User: The target is a CopG family ribbon-helix-helix protein from a Chloroflexota bacterium.

Target sequence: MTQTRQQDVSDEGAGAEKRLPRSIRFSDREWARLETVAVMRGMTAGELVRAAVLAAVGEPSTTADPGRTLVPLIEQTFRYVHILATATRNRMQEEGRAEELEGLIRSARELQRELQKRPTD

Starting minibinder: SDEKEKALKILLKMIKALLDAESPKEALKMLKPGFKAFYKVVKKDPEVRKEVEDGLYSSAKSEGYSEEEAEQEVKDFDEAVDSVEDDD

Backbone model:
Amino acid sequence: MTQTRQQDVSDEGAGAEKRLPRSIRFSDREWARLETVAVMRGMTAGELVRAAVLAAVGEPSTTADPGRTLVPLIEQTFRYVHILATATRNRMQEEGRAEELEGLIRSARELQRELQKRPTD
Amino acid sequence: SDEKEKALKILLKMIKALLDAESPKEALKMLKPGFKAFYKVVKKDPEVRKEVEDGLYSSAKSEGYSEEEAEQEVKDFDEAVDSVEDDD
Repeated sequence: MTQTRQQDVSDEGAGAEKRLPRSIRFSDREWARLETVAVMRGMTAGELVRAAVLAAVGEPSTTADPGRTLVPLIEQTFRYVHILATATRNRMQEEGRAEELEGLIRSARELQRELQKRPTD
Repeated sequence: SDEKEKALKILLKMIKALLDAESPKEALKMLKPGFKAFYKVVKKDPEVRKEVEDGLYSSAKSEGYSEEEAEQEVKDFDEAVDSVEDDD
């Protein structure tokens, strides 16, 4: 049983919609970035790409929430900051910049808490 | 080294950009080049890379992760670092 469309479609379930492979080119860097984000969201890179594209063509999508995507990235940014600030603490204090760092961290944590409370639109 | 401070400055600039963004969508768009720049500095300097690897492992352990989970966090970081294009 064979049904031909533009792509290699299998004519297997007349009432069921099949998902067929498509090809899109990504650089290694682009793909690795997708995989990083996908891991943070608990999905595969392929699932992430599909969700983002379907949201874009559907326009009003409640599954595309920049605030939910942003929170894990902010958390990762904080993690890196804490690691490196600790490693450079003595130098920053000698240069009189420790207070500046603390201020920025405090402001970013307020932003993170605000984004966690903000509903999606 | 001054490369640790350079990496830290990139992250602080990302935080400032987050604070200045007018929406979560704008903030997200600003983070992508920031992470790219951060990973490039890390990739070029083994001392910075080791510092972050050890810090990530310790942070995961302090959050109650198993050794395998902590090692996976480091592996994910290393893969992200290795994925960025070298400048030279």

Expert: All structures and binding changes here come from computation, not laboratory measurement.

User: Does Phe38→Leu + Phe77→Leu weaken or strengthen the binder's grip?

Expert: It weakens the predicted grip, so the starting design stays the parent sequence. Both leucines still touch target Tyr80, but position 38 loses target Leu84. The binder shifts, and its Tyr39 loses a hydrogen bond to Tyr80. The larger rings may help seat it.

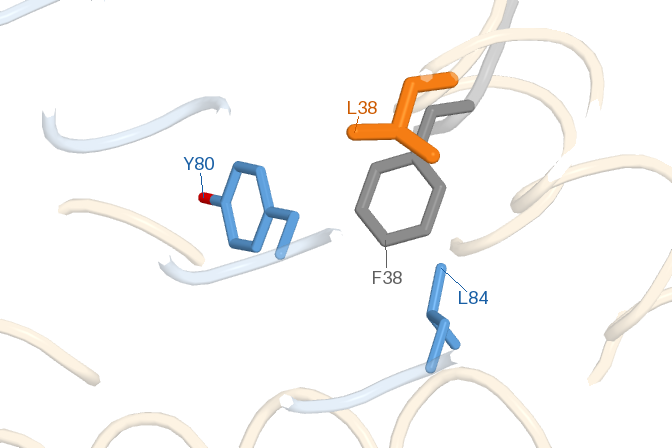
Phe38→Leu beside target Tyr80 and Leu84, with the old side chain gray, the new one orange and target residues blue. Throughout, dashed lines are the polar contacts of just the one model drawn; some don't hold up in repeat predictions, and the text doesn't count them.

User: What's the verdict on Phe35→Ala + Tyr39→Trp + Gly55→Asn + Glu85→Asn?

Expert: Very unfavourable, with no reliable binding arrangement predicted. In the parent sequence, Phe35 lies against target Leu73 and Tyr80, and Tyr39 hydrogen-bonds to Tyr80. Disturbing both probably matters more than the other swaps, which have few contacts to lose.

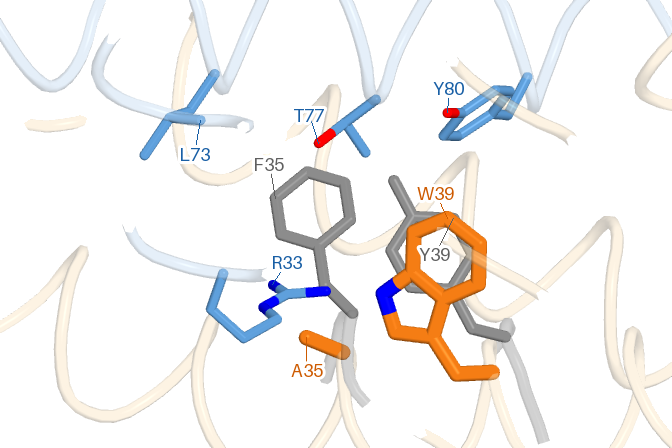
Tyr39→Trp and Phe35→Ala, overlaid on the parent pose, near target Leu73, Thr77 and Tyr80.

User: Weaker or stronger: the binder with Glu63→Trp + Ser83→Gln?

Expert: Neither, by prediction. Trp63 reaches target Arg79, which also gains hydrogen bonds and a salt bridge from the binder, while position 83 stays off the interface. The extra contacts bring no clear benefit, and the parent sequence stays.

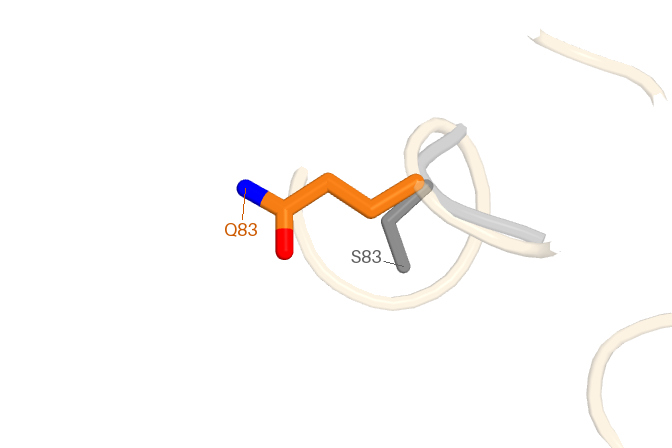
Ser83→Gln, with no target residue close enough to draw.

User: Is Leu12→Val + Leu31→Ala deleterious to binding?

Expert: No, it is predicted to be neutral. Val12 keeps the contact with target Leu104. Ala31 loses target Leu70 and Leu73, while binder Met14 picks up target Thr77. Both positions seem to tolerate smaller nonpolar side chains.

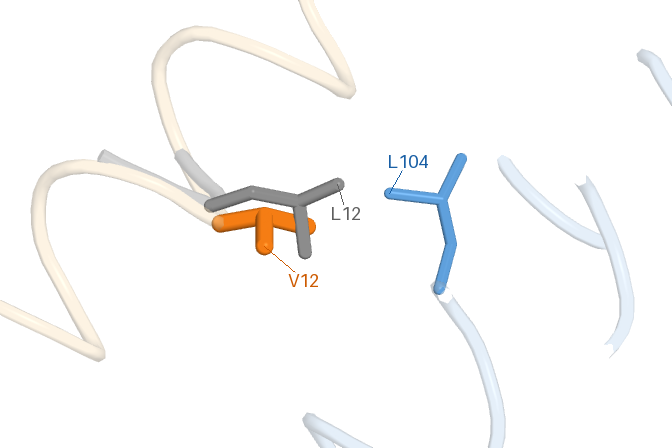
Leu12→Val beside target Leu104.

User: After Glu5→Gln + Leu8→Asn, how well does it bind?

Expert: Probably far less well, as no dependable complex is predicted. Gln5 cannot keep the salt bridge to target Arg97, and polar Asn8 replaces a leucine nestled against target Val81, Leu84 and Ala85. Either could be responsible.

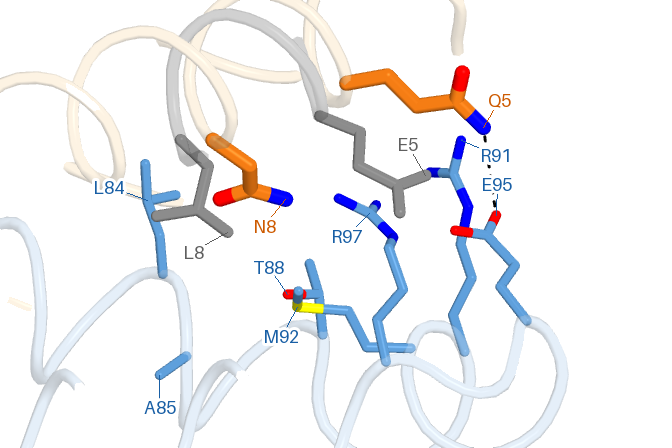
Leu8→Asn and Glu5→Gln near target Leu84, Ala85 and Arg97.

User: Does Asp2→Ser + Leu56→Thr loosen or tighten the grip?

Expert: The predicted grip is essentially unchanged. Position 2 has little contact to lose. Leu56 rests on target Arg79, Tyr80 and Ile83, whereas Thr56 only grazes the last two. Binder Ser59 now hydrogen-bonds to Arg79, perhaps compensating.

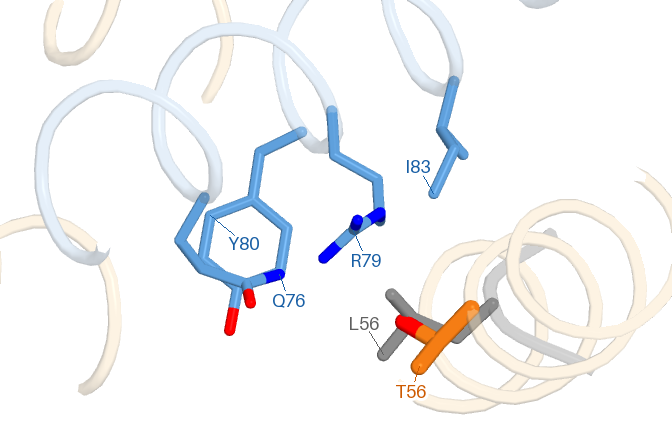
Leu56→Thr near target Arg79, Tyr80 and Ile83.

User: What's the verdict on Lys4→Asn + Phe35→Val?

Expert: Neutral, with predicted binding about the same. The binder shifts, and position 4 trades target Thr88 for Leu84. Val35 keeps target Leu73 but loses Tyr80, so a ring at 35 appears dispensable here.

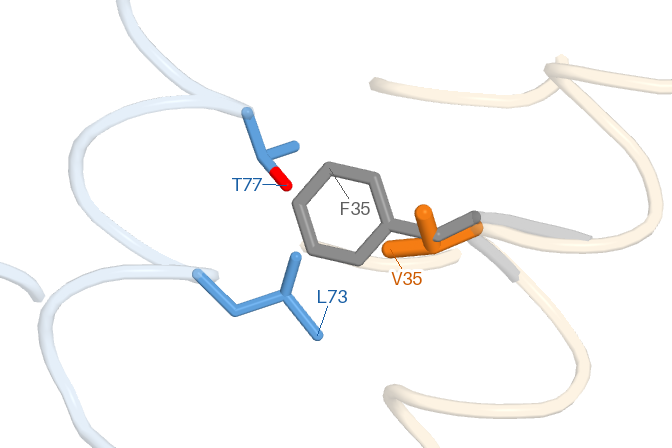
Phe35→Val beside target Leu73 and Thr77.

User: Weaker or stronger with Ile15→Leu + Leu19→Lys + Glu22→Pro + Lys25→Gln?

Expert: Stronger in the prediction, and this mutant becomes the parent sequence. Leu15 keeps target Thr77 and trades Ala108 for Phe78, while binder Leu11 also gains Thr77. Lys19 retains target Leu111 and reaches Glu114, plausibly suiting a spot where nonpolar surface meets negative charge. Pro22 makes no lasting contact, and Gln25 loses target Pro66. No single swap can take the credit.

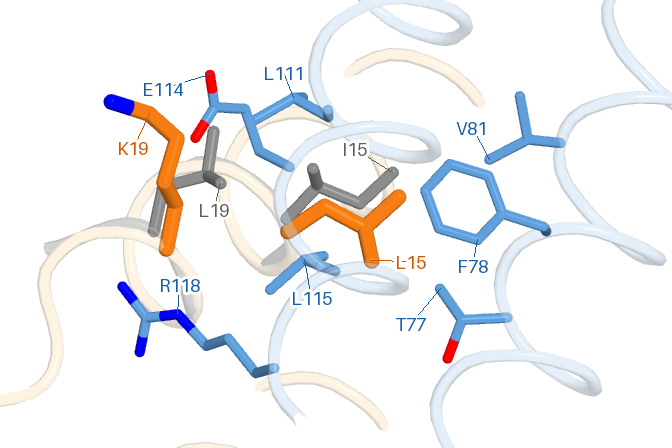
Ile15→Leu and Leu19→Lys near target Thr77, Phe78, Leu111 and Glu114.

User: Is Leu12→Phe + Leu18→Ile + Leu28→Val + Phe35→Met deleterious?

Expert: Yes, predicted binding falls. Phe12 trades target Ala108 for Ile105, Ile18 loses target Ile74, and Met35 loses target Leu73, though Val28 keeps target Leu70. The swaps stay hydrophobic, so shape is the likelier problem.

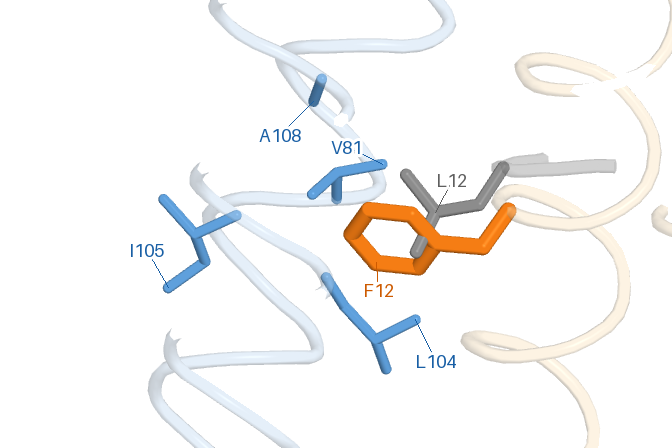
Leu12→Phe among target Val81, Leu104, Ile105 and Ala108.

User: After Leu11→Glu + Leu12→Tyr + Leu15→Phe + Leu18→Val, how well does it bind?

Expert: Probably much less well, with no trustworthy pose predicted. These leucines line the binder's first helix, meeting target Ile74, Thr77, Phe78, Val81 and Leu104. A charge and two bulky rings likely fit that largely nonpolar surface poorly.

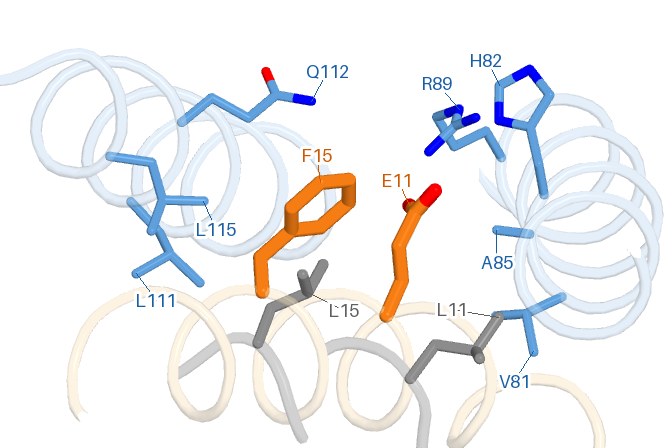
Leu11→Glu and Leu15→Phe near target Val81, Ala85 and Leu111.

User: Does Lys19→Ile + Gln25→Met weaken or strengthen the grip?

Expert: The modelled grip weakens. Position 19 leaves target Leu111 and Glu114 for Leu104 and Ser107, and Met25 only brushes target Pro66. Binder Leu11 and Leu12 each lose a contact despite gains elsewhere, suggesting a less favourable seating of that helix.

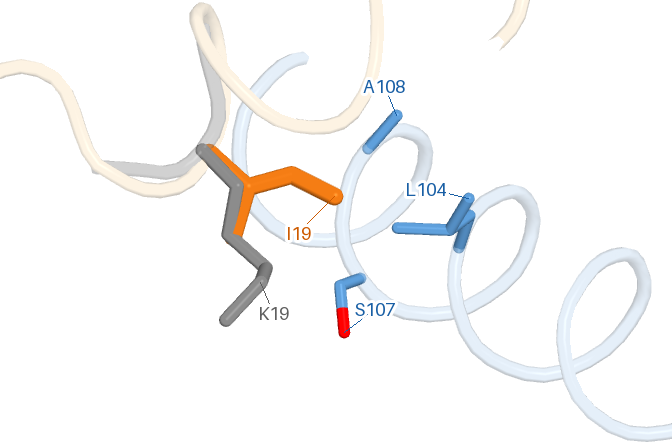
Lys19→Ile near target Leu104, Ser107 and Ala108.

User: What's the verdict on Leu12→Phe + Glu51→Asp + Leu56→Ile + Ser83→Pro?

Expert: Unfavourable, with weaker predicted binding. Phe12 loses target Val81, Asp51 keeps target Ala87, and Ile56 only skims target Tyr80 and Ile83. Pro83 lies outside the interface but could strain the binder's last helix.

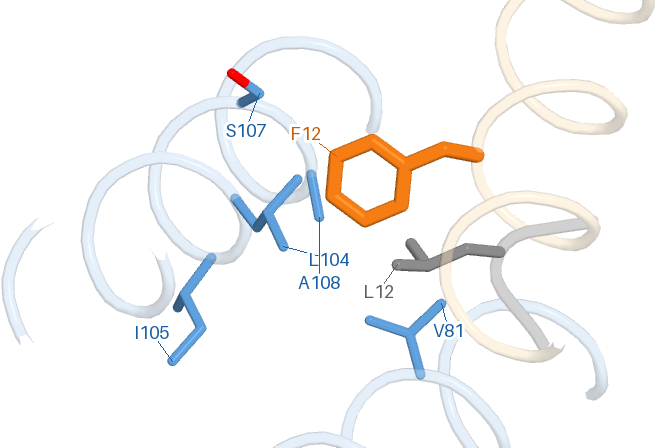
Leu12→Phe near target Val81, Leu104 and Ser107.

User: Weaker or stronger with Ala7→Trp + Leu56→Asp?

Expert: Stronger by prediction, making this the new parent sequence. Asp56 exchanges hydrophobic packing for a salt bridge with target Arg79. Trp7, like the alanine, hardly reaches target Leu84, while binder Lys9 and Lys16 gain target Leu104 and Leu111 respectively. Either swap could drive the improvement.

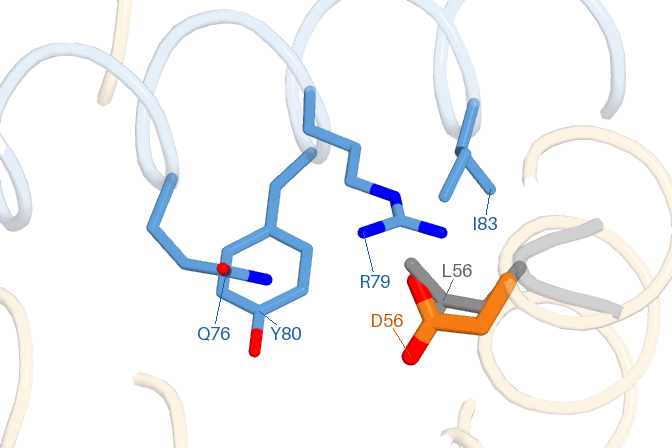
Leu56→Asp near target Arg79, Tyr80 and Ile83.

User: Is Lys4→Phe + Phe35→Leu deleterious?

Expert: Yes, severely: the prediction finds no convincing complex. In the parent sequence, Lys4 touches target Leu84, and Phe35 spans target Leu73, Gln76, Thr77 and Tyr80. Since an earlier mutant tolerates changes at both positions, these contacts alone don't explain the drop.

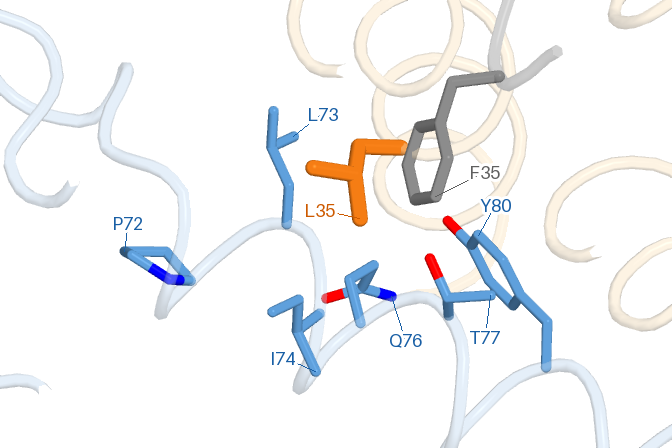
Phe35→Leu, overlaid on the parent pose, near target Leu73, Gln76, Thr77 and Tyr80.

User: After Ser1→Gln + Glu5→Asp, how well does it bind?

Expert: Probably far worse, and the predicted placement is unreliable. Ser1 scarcely meets the target, but Glu5 forms salt bridges with target Arg91 and Arg97 and leans on Met92. Aspartate keeps the charge yet may be too short.

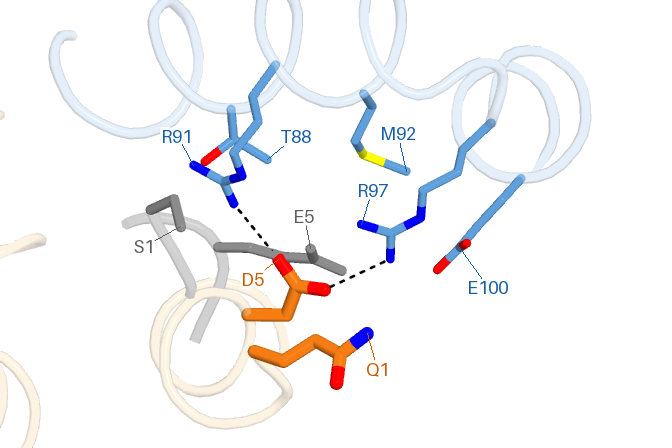
Glu5→Asp and Ser1→Gln near target Arg91, Met92 and Arg97.

User: Does Leu31→Lys + Phe35→Met loosen or tighten the grip?

Expert: It greatly loosens the predicted grip, leaving no credible pose. Leu31 sits lightly against target Leu70, Leu73 and Ile74, where a charge would likely be costly. Met35 also removes the ring beside target Tyr80.

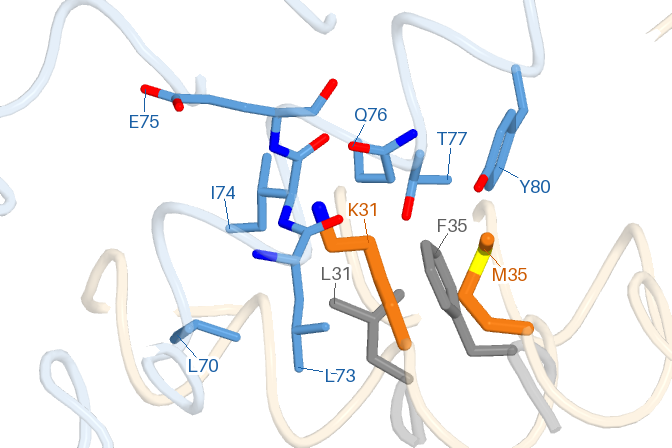
Phe35→Met and Leu31→Lys, overlaid on the parent pose, near target Leu70, Leu73, Ile74 and Tyr80.

User: What's the verdict on Glu5→Pro + Leu8→Val + Leu12→Tyr + Leu31→Pro?

Expert: Strongly unfavourable, with no reliable complex predicted. Prolines may distort two binder helices, and Glu5's salt bridges are forfeited. Val8 offers less reach toward target Val81 and Ala85, while Tyr12 may crowd target Ala108.

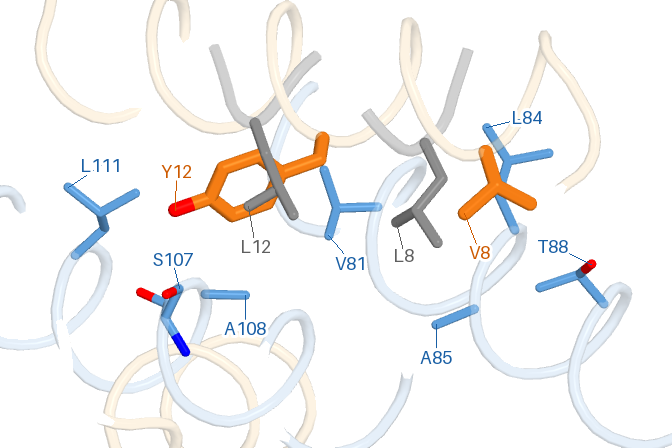
Leu12→Tyr and Leu8→Val, overlaid on the parent pose, near target Val81, Ala85 and Ala108.

User: Weaker or stronger with Leu18→Asn + Lys32→Gln + Phe35→Ala + Tyr39→Ala?

Expert: Much weaker by prediction, with the binder's placement uncertain. Lys32 has no lasting target contact, but the other swaps remove the leucine against target Ile74 and two rings around target Tyr80, probably stripping away too much packing.

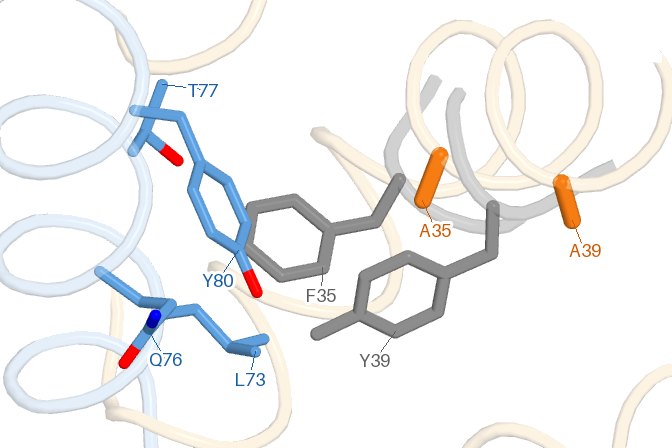
Phe35→Ala and Tyr39→Ala, overlaid on the parent pose, near target Leu73 and Tyr80.

User: Is Pro24→Lys + Asp56→Leu deleterious?

Expert: No, it is predicted to be advantageous and is carried forward. Lys24 settles against target Leu70, which the proline only grazes. Leu56 gives up the salt bridge to target Arg79 and regains Tyr80 and Ile83. Binder Leu18 and Ala80 also gain target Leu115 and Met40 respectively. With leucine restored, Asp56 is evidently not required for strong predicted binding.

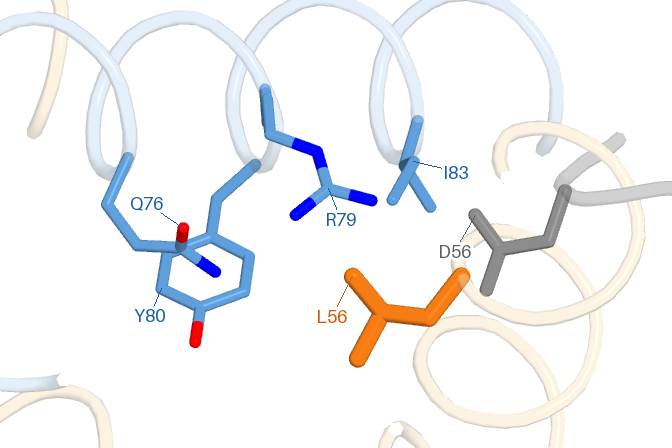
Asp56→Leu near target Arg79, Tyr80 and Ile83.

User: Which design is best overall?

Expert: That last mutant, predicted to bind far better than the start, with a confidently modelled interface. It carries Ala7→Trp + Ile15→Leu + Leu19→Lys + Glu22→Pro + Pro24→Lys + Lys25→Gln.

Final sequence: SDEKEKWLKILLKMLKALKDAPSKQEALKMLKPGFKAFYKVVKKDPEVRKEVEDGLYSSAKSEGYSEEEAEQEVKDFDEAVDSVEDDD

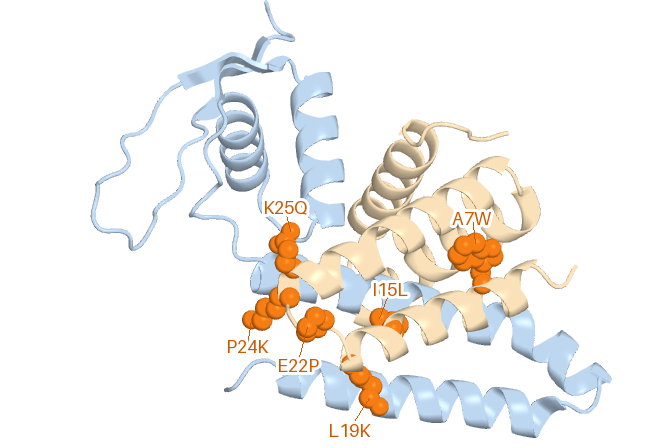
The final complex, with the target pale blue, the binder pale orange and side chains differing from the start as orange spheres.

User: What does this target want from a binder?

Expert: The predictions favor leucines at binder positions 8, 11, 12, 15 and 18, covering target Ile74, Thr77, Phe78, Val81, Ala85, Leu104 and Leu115. Binder Phe35, Phe38, Tyr39 and Phe77 gather around target Tyr80, while Leu28 and Leu31 cover target Leu70, Leu73 and Ile74. At the edges, binder Glu5 pairs with target Arg91 and Arg97, and binder Lys19 with target Glu114. Position 56 accepts leucine, threonine or aspartate, depending on the accompanying swaps.

Mutants fare worse in the predictions when they put rings at 12, polar or charged residues at 8, 11, 18 or 31, or prolines within helices, and when they replace Glu5 or several rings around target Tyr80. Because swaps always come in groups, each of these single-position lessons remains an inference.